# Side-chain replacements in a nanobody against the MnmE G domain

The target is the TrmE-type G domain of the tRNA modification GTPase MnmE from Nitratiruptor sp., and the binder is a 117-residue nanobody.

Target sequence: GFKVAIIGKPNTGKSSLLNALLDYERAIVSDIAGTTRDTIEESVRIGTHLVRFVDTAGIREAHDTIEKIGIERSIQAIEESDIVIAMFDASKPLDAEDKKILELIESYKDQKEFIVVANKVDKGKHLDLSDFDALYMSVKKEITPLTQKLQKLLD

Starting binder: QLQLVESGGGLVQAGGSMRLSCAASGSISKYIMGWHRQAPGKQRELVAAIFLRVKSYDDSVKGRFTISRDNTKNTVYLQMNSLKVEDTAVYYCARNDGDDFDIPDYWGQGTQVTVSS

Co-folded model of the target and the binder:
């Protein structure tokens, strides 16, 4: 299967995106002898591919508190993954935490596949991410553009 | 030290367009570059910023203003369209060496933009 990391500053919707992706097409558990239940619960089917999310506990912890980006934790997640989803809140101006994420994208752009998601477009658009071919969406309303892009990258 | 020199300001009728330029005496490519403005009797406010491949805008100007840059010429631009009287201000180019978008380390001298009705 493929490994996917989700990075971004707190409150960009990482936890909501993770939950939406895990509910999309949940992996069948009966075929996974010797695999832990935590690994299965971190997996979803995208087309014919099994996708596993990296560091789901870290993603959910950031949702519950106002914290700075854990740069080392983000780097570890990026290095473990095949594809990196980078989350931005399109409804707010750039800040220092966004700068850190952008620097990570530049550092790994030749090593990893990045999908840039501009979330919360229903609350306004402060950011222009057009140079990234970003997916502009409201995760609470739909994730189809993302699942389609993931399927194309995996096939 | 780094010098930032704005140009392109002046008088324009409401609904018109204007392009500001900011020539830097040093590199801009790895830094936050921004345009701030100060209207009479108001505090200076960030209008637009650019960092790497991302641009950010204040709500009052989004859809009307576009920040851009040419790293080979060390120049930052602000294209201002559909100008309104409330856009009247001194516009300043700025470079932030740190991570905070609201605290520039270098400022230009400013260029006056006046929008007449």
């Amino acid at each position: 299967g493929f490994k996917v990391a989700i990075i971004g500053k707190p409150n960009t919707g990482k936890s909501s995106l993770l939950n939406a992706l895990l509910d999309y097409e949940r992996a069948i558990v009966s075929d996974i002898a010797g695999t832990t239940r935590d690994t299965i619960e971190e997996s979803v089917r995208i087309g014919t591919h099994l996708v596993r999310f990296v560091d789901t506990a870290g993603i959910r912890e950031a949702h519950d508190t106002i914290e700075k980006i854990g740069i080392e934790r983000s780097i570890q997640a990026i290095e473990e993954s095949d594809i990196v989803i980078a989350m931005f809140d399109a409804s707010k101006p750039l800040d220092a935490e966004d700068k850190k994420i952008l620097e990570l994208i530049e550092s790994y752009k030749d090593q990893k596949e990045f999908i840039v998601v501009a979330n919360k477009v229903d609350k306004g658009k402060h950011l222009d991410l057009s140079d990234f071919d970003a997916l502009y969406m409201s995760v609470k309303k739909e994730i189809t553009p993302l699942t389609q892009k993931l399927q194309k990258l995996l096939d | 030290q780094l010098q930032l020199v704005e140009s392109g300001g002046g008088l324009v009728q409401a609904g018109g367009s204007m392009r500001l330029s900011c020539a830097a005496s040093g590199s801009i490519s790895k830094y936050i570059m921004g345009w701030h403005r100060q209207a009479p009797g108001k505090q200076r406010e960030l209008v637009a910023a650019i960092f790497l491949r991302v641009k950010s805008y204040d709500d009052s100007v989004k859809g009307r203003f576009t920040i851009s840059r040419d790293n080979t010429k060390n120049t930052v631009y602000l294209q201002m369209n559909s100008l309104k009287v409330e856009d009247t201000a001194v516009y300043y180019c700025a470079r932030n060496d740190g991570d905070d978008f609201d605290i520039p380390d270098y400022w230009g001298q400013g260029t006056q933009v006046t929008v007449s009705s």

Numbering runs sequentially along each chain, without an antibody scheme. The site combines a helical stretch, target A96 to E106, with loops bearing target K68, P93 to D95, and K125 to F132. Target residues are always labeled as such, and all others belong to the binder.

Every structure and outcome here comes from computed models, not from measurement. Each design is built on, and compared with, the best so far, called the working design.

## 1. N96Q and D102N

What N96Q and D102N produce together is far tighter predicted binding. Neither CDR3 position had a steady contact before. Now Q96 grazes target A96, while N102 rests against target D95 and hydrogen-bonds to the backbone of target A96. Removing a negative charge beside an aspartate plausibly helps, although neither replacement is tested alone. Both enter the working design.

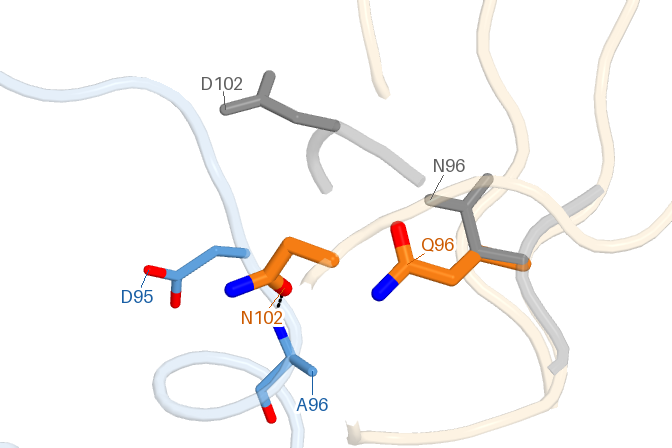
D102N and N96Q near target D95 and A96, with the old binder laid onto the new pose, old side chains gray, new ones orange and target residues blue. Only one of the repeated predictions is pictured each time, with dashes for its possible hydrogen bonds; the text goes by what most predictions agree on, which may be fewer bonds.

## 2. V54L

V54L registers as a slight predicted regression from the working design. In CDR2, valine contacts target L102, L127, L129 and F132. Leucine trades target F132 for target F88 and L94, and neighboring R53 loses its salt bridge to target D131. The larger side chain may nudge the loop out of place. Valine stays.

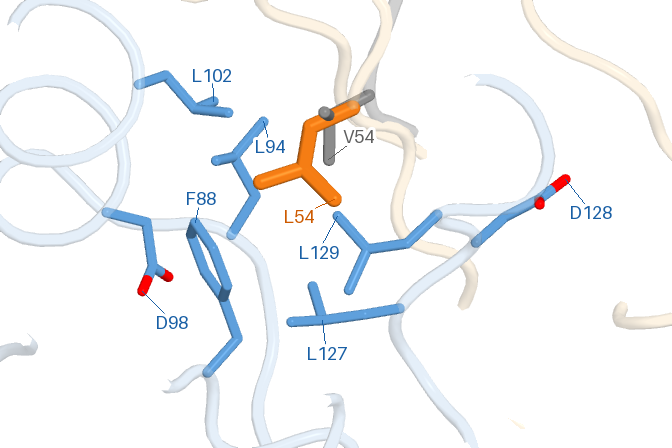
V54L among target F88, L94, L102, L127 and L129.

## 3. K55N and D99I

K55N with D99I renders the modeled binder less sticky toward the target. Position 55 keeps its backbone hydrogen bond to target D128. In CDR3, isoleucine touches target K68 and A96 but gives up the aspartate's salt bridge to target K100. Lost charge pairing is a likely cost, though K55N may contribute. Neither is kept.

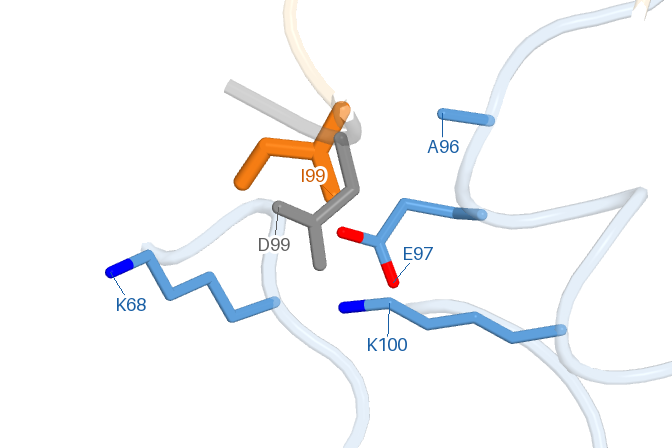
D99I beside target K68, A96, E97 and K100.

## 4. F101S

Relative to the working design, F101S makes the predicted interaction stronger. This CDR3 phenylalanine has no steady target contact in the working design, and serine only brushes target A96. Direct contacts explain little here, though shedding an idle ring may let the loop settle. F101S is carried forward.

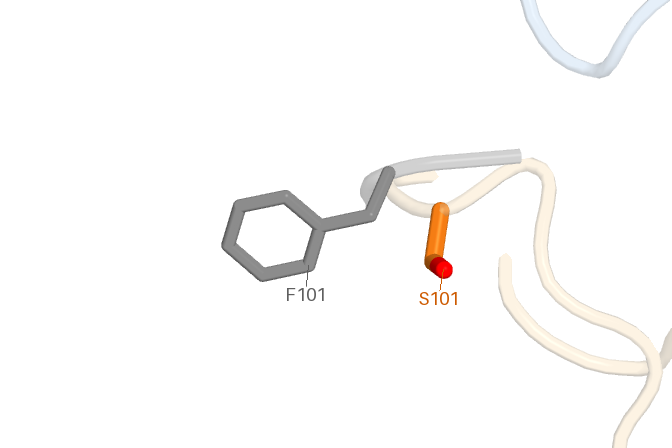
F101S, with no target residue close enough to be drawn.

## 5. S56M

When S56M is modeled, the complex is greatly destabilized. In CDR2, serine fits against target P93, L94 and L127 and hydrogen-bonds to the backbone of target L94. Methionine loses that bond and the proline contact, while Y57 loses its backbone pairing with target H126. The long side chain seems to pry the backbones apart. Serine stays.

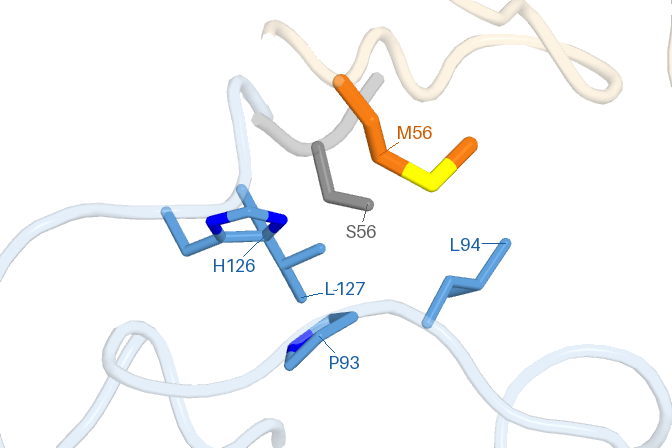
S56M beside target P93, L94, H126 and L127.

## 6. I32F

What I32F produces is much weaker predicted binding. The CDR1 isoleucine lies against target D95 and K99, whereas phenylalanine meets target L94 instead. A49 loses its own contact with that leucine, suggesting that the ring disturbs nearby packing. The replacement is dropped.

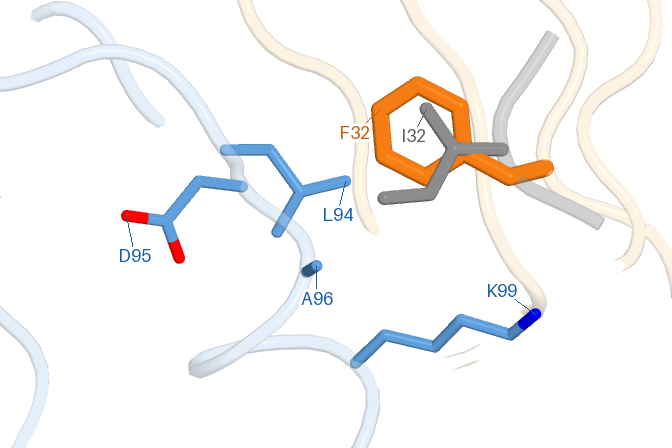
I32F near target L94, D95, A96 and K99.

## 7. A49I

A49I comes out as a predicted step back from the working design. Both side chains touch target L94 from CDR2, but with isoleucine, S56 no longer packs against that leucine and I32 leaves target D95. The branched side chain may crowd its neighbors. Alanine stays.

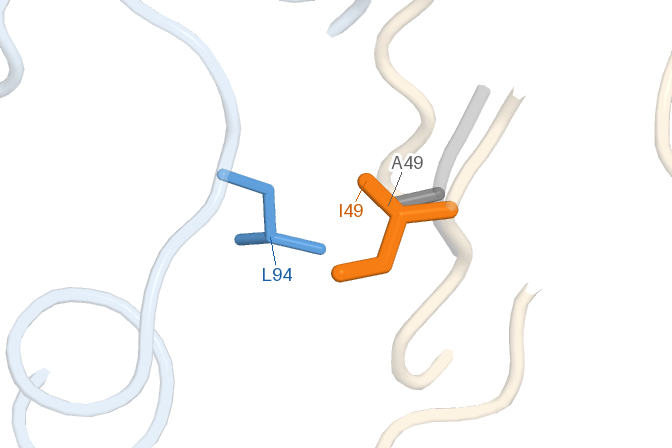
A49I beside target L94.

## 8. Y31E and S56M

Y31E with S56M leaves the modeled binder far less sticky. In CDR1, glutamate turns a glancing contact with target K99 into a salt bridge. Methionine, however, retains only target P93 of the serine's partners, and Y57 again loses its backbone pairing. S56M alone is already very costly, and the new bridge evidently does not rescue it. Neither is kept.

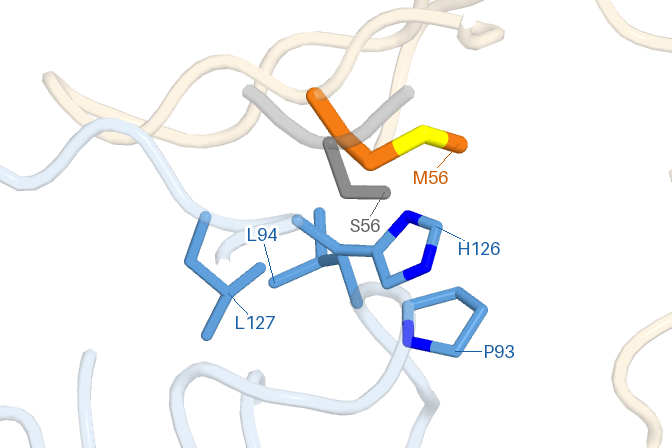
S56M in the paired design, with target P93, L94, H126 and L127.

## 9. F51D

Compared with the working design, F51D makes the predicted interaction far weaker. The CDR2 phenylalanine covers target K99, L102 and E103 along the helix. With aspartate the binder cannot be placed reliably, so new contacts are unknown. Presumably the design suffers from losing a broad nonpolar face and putting a negative charge near a glutamate. Phenylalanine stays.

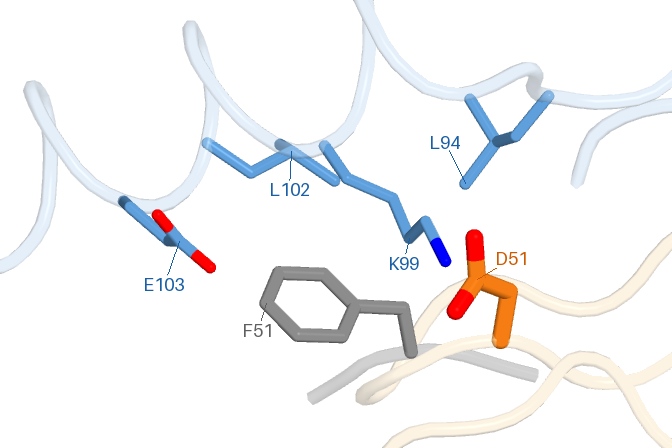
F51D with target L94, K99, L102 and E103.

## 10. Y57H and Q96Y

When Y57H and Q96Y are modeled, the complex is essentially unaffected. Histidine preserves the backbone pairing with target H126, an interaction that needs no particular side chain. Tyrosine at 96 gives up only a faint touch on target A96. With no clear gain, neither is adopted.

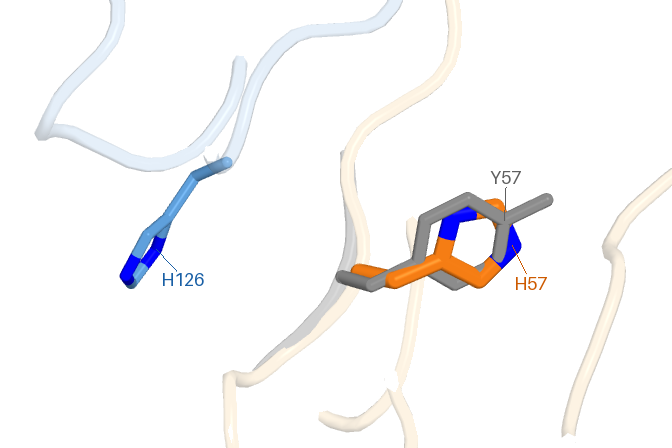
Y57H beside target H126.

## 11. I32Y and V54A

I32Y and V54A together produce much weaker predicted binding. Tyrosine keeps target K99 but exchanges target D95 for target L94, which A49 again loses. Alanine at 54 keeps target L102 and leaves target L129 and F132. The resemblance to I32F points toward the ring, although this pair cannot separate the two effects. The working design stands.

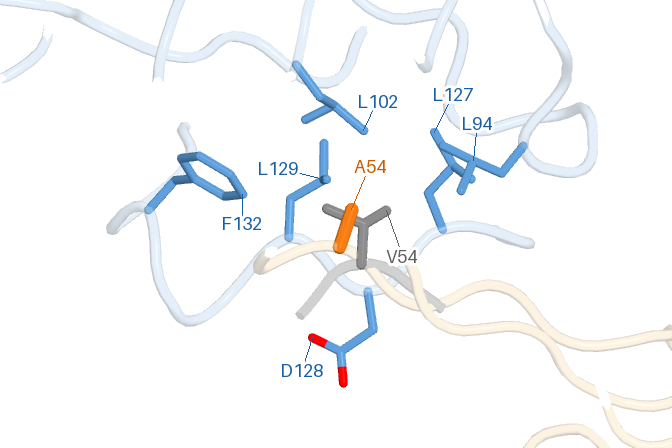
V54A, made alongside I32Y, near target L94, L102, L129 and F132.

## 12. Y31E and S56N

Y31E with S56N amounts to a large predicted regression. Glutamate again forms a salt bridge with target K99, and asparagine reproduces the serine's contacts, including the hydrogen bond. Elsewhere, A49 loses target L94 and framework D59 loses target H126. The contacts at the replaced positions do not explain the result, and either replacement could be responsible. Both are dropped.

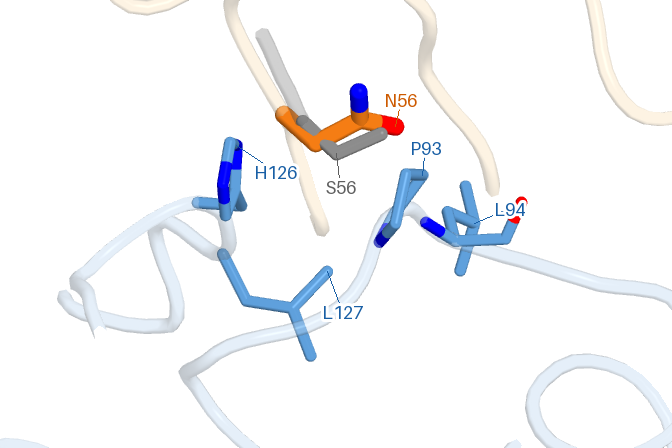
S56N beside target P93, L94, H126 and L127.

## 13. I32F and V54A

I32F with V54A makes the binder less sticky in the prediction. Phenylalanine touches target L94 and D95 but misses target K99, and A49 once more loses its contact. Alanine at 54 meets target L94 and L102. The penalty is milder than for I32F alone, so the smaller residue may ease the fit. The pair is not kept.

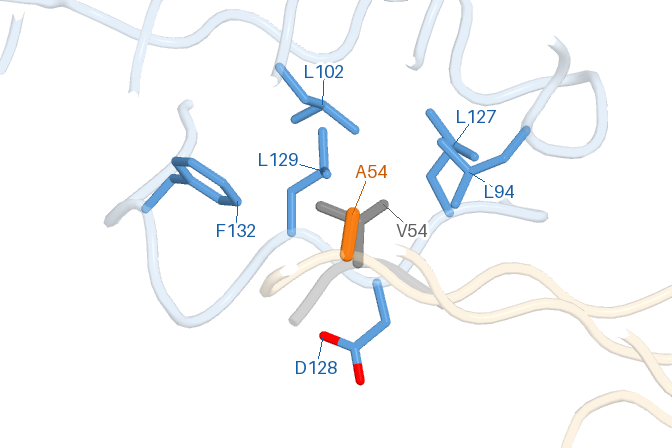
V54A, made alongside I32F, near target L94, L102, L129 and F132.

## 14. A49M and D100Y

Relative to the working design, A49M and D100Y make the predicted interaction neither clearly stronger nor weaker. Methionine still touches target L94, and its flexibility may suit this spot better than isoleucine's branching. In CDR3, tyrosine replaces salt bridges to target K68 and K100 with packing against the first and a hydrogen bond to the second. The effects may be small or may cancel. Neither is adopted.

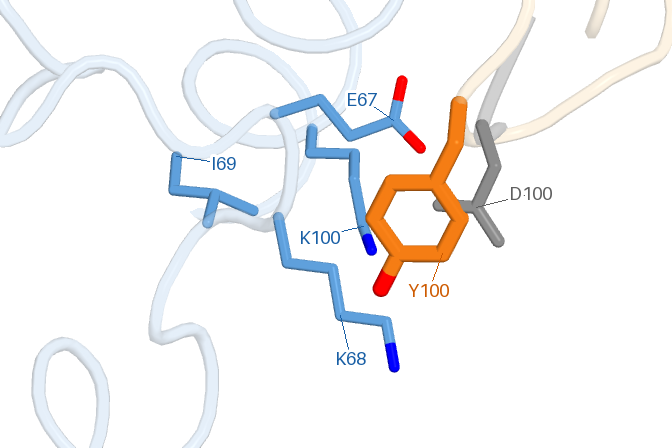
D100Y near target E67, K68, I69 and K100.

## 15. L52Y

When L52Y is modeled, the complex is about as stable as before. The CDR2 leucine leans on target L102, whereas tyrosine contacts target F132 and hydrogen-bonds to target E106. This looks like an even trade, and leucine stays.

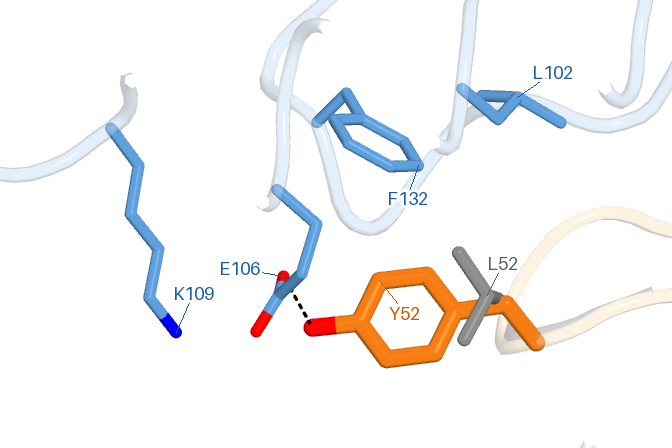
L52Y among target L102, E106, K109 and F132.

## 16. S56W

What S56W produces is weaker predicted binding. Tryptophan lies against target P93, H126 and L127 but loses both the packing and the hydrogen bond with target L94. A large ring apparently cannot substitute for serine's close polar fit. Serine stays.

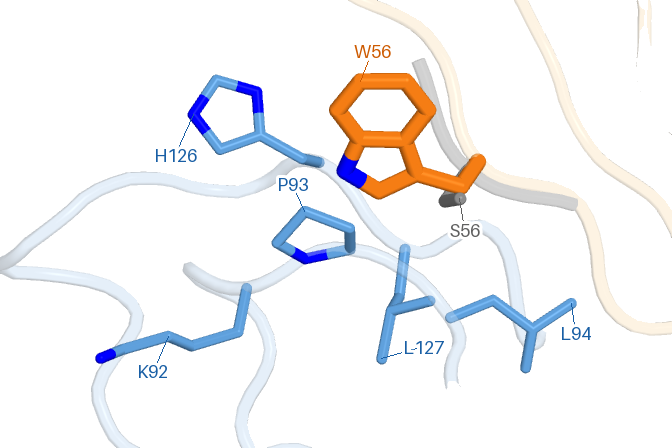
S56W beside target K92, P93, L94, H126 and L127.

## 17. V54A

V54A alone is a predicted improvement on the working design. Alanine keeps target L102 and gives up target L129 and F132, while R53 gains contact with that phenylalanine. Since leucine here is slightly unfavorable, less bulk may let the loop seat better. The losses in designs 11 and 13 therefore probably arise at position 32. V54A is kept.

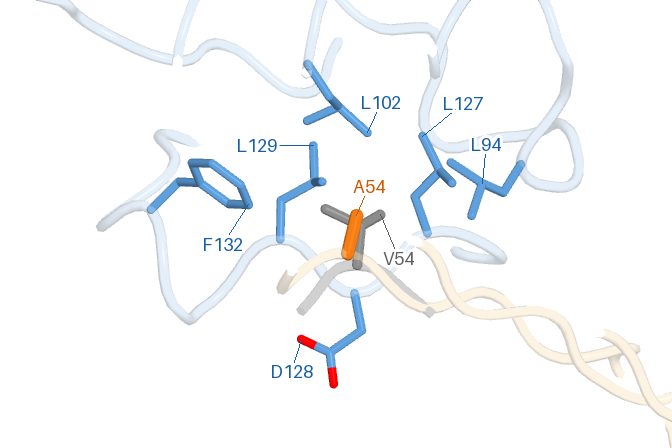
V54A alone, near target L94, L102, L129 and F132.

## The resulting binder

The best design overall carries V54A, N96Q, F101S and D102N. It is predicted to bind far better than the start, and its interface is modeled with confidence.

Final binder: QLQLVESGGGLVQAGGSMRLSCAASGSISKYIMGWHRQAPGKQRELVAAIFLRAKSYDDSVKGRFTISRDNTKNTVYLQMNSLKVEDTAVYYCARQDGDDSNIPDYWGQGTQVTVSS

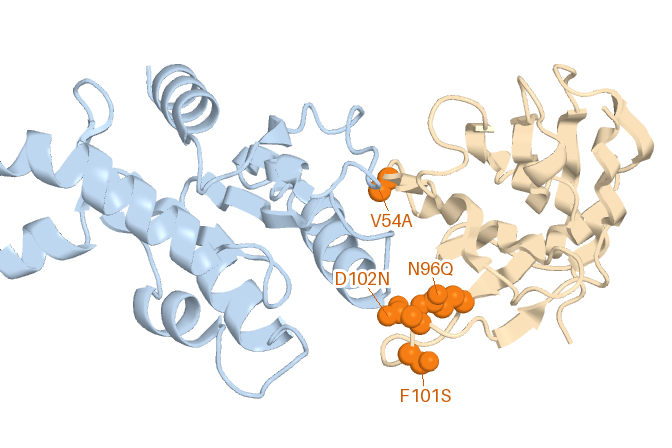
The whole final complex, with the target pale blue, the binder pale orange and side chains that differ from the start as orange spheres.

## What this target wants

The predictions favor a closely fitted CDR2. F51 supplies an aromatic face to the target helix, small A49 and A54 meet target L94 and L102, and S56 hydrogen-bonds to the backbone of target L94. Positions 55 and 57 pair through their backbones with target D128 and H126, while position 52 accepts leucine or tyrosine. In CDR1, position 32 does best with isoleucine.

In CDR3, the favored charges mirror the target: D99 and D100 face lysines, although tyrosine at 100 is tolerated alongside A49M, and neutral N102, tested only with Q96, faces target D95. Serine is preferred to phenylalanine at 101.

The predictions disfavor aromatic rings at 32, isoleucine at 49, aspartate at 51, bulky residues at 56 and, mildly, leucine at 54. On this surface, a larger side chain often gains a contact at the expense of its neighbors.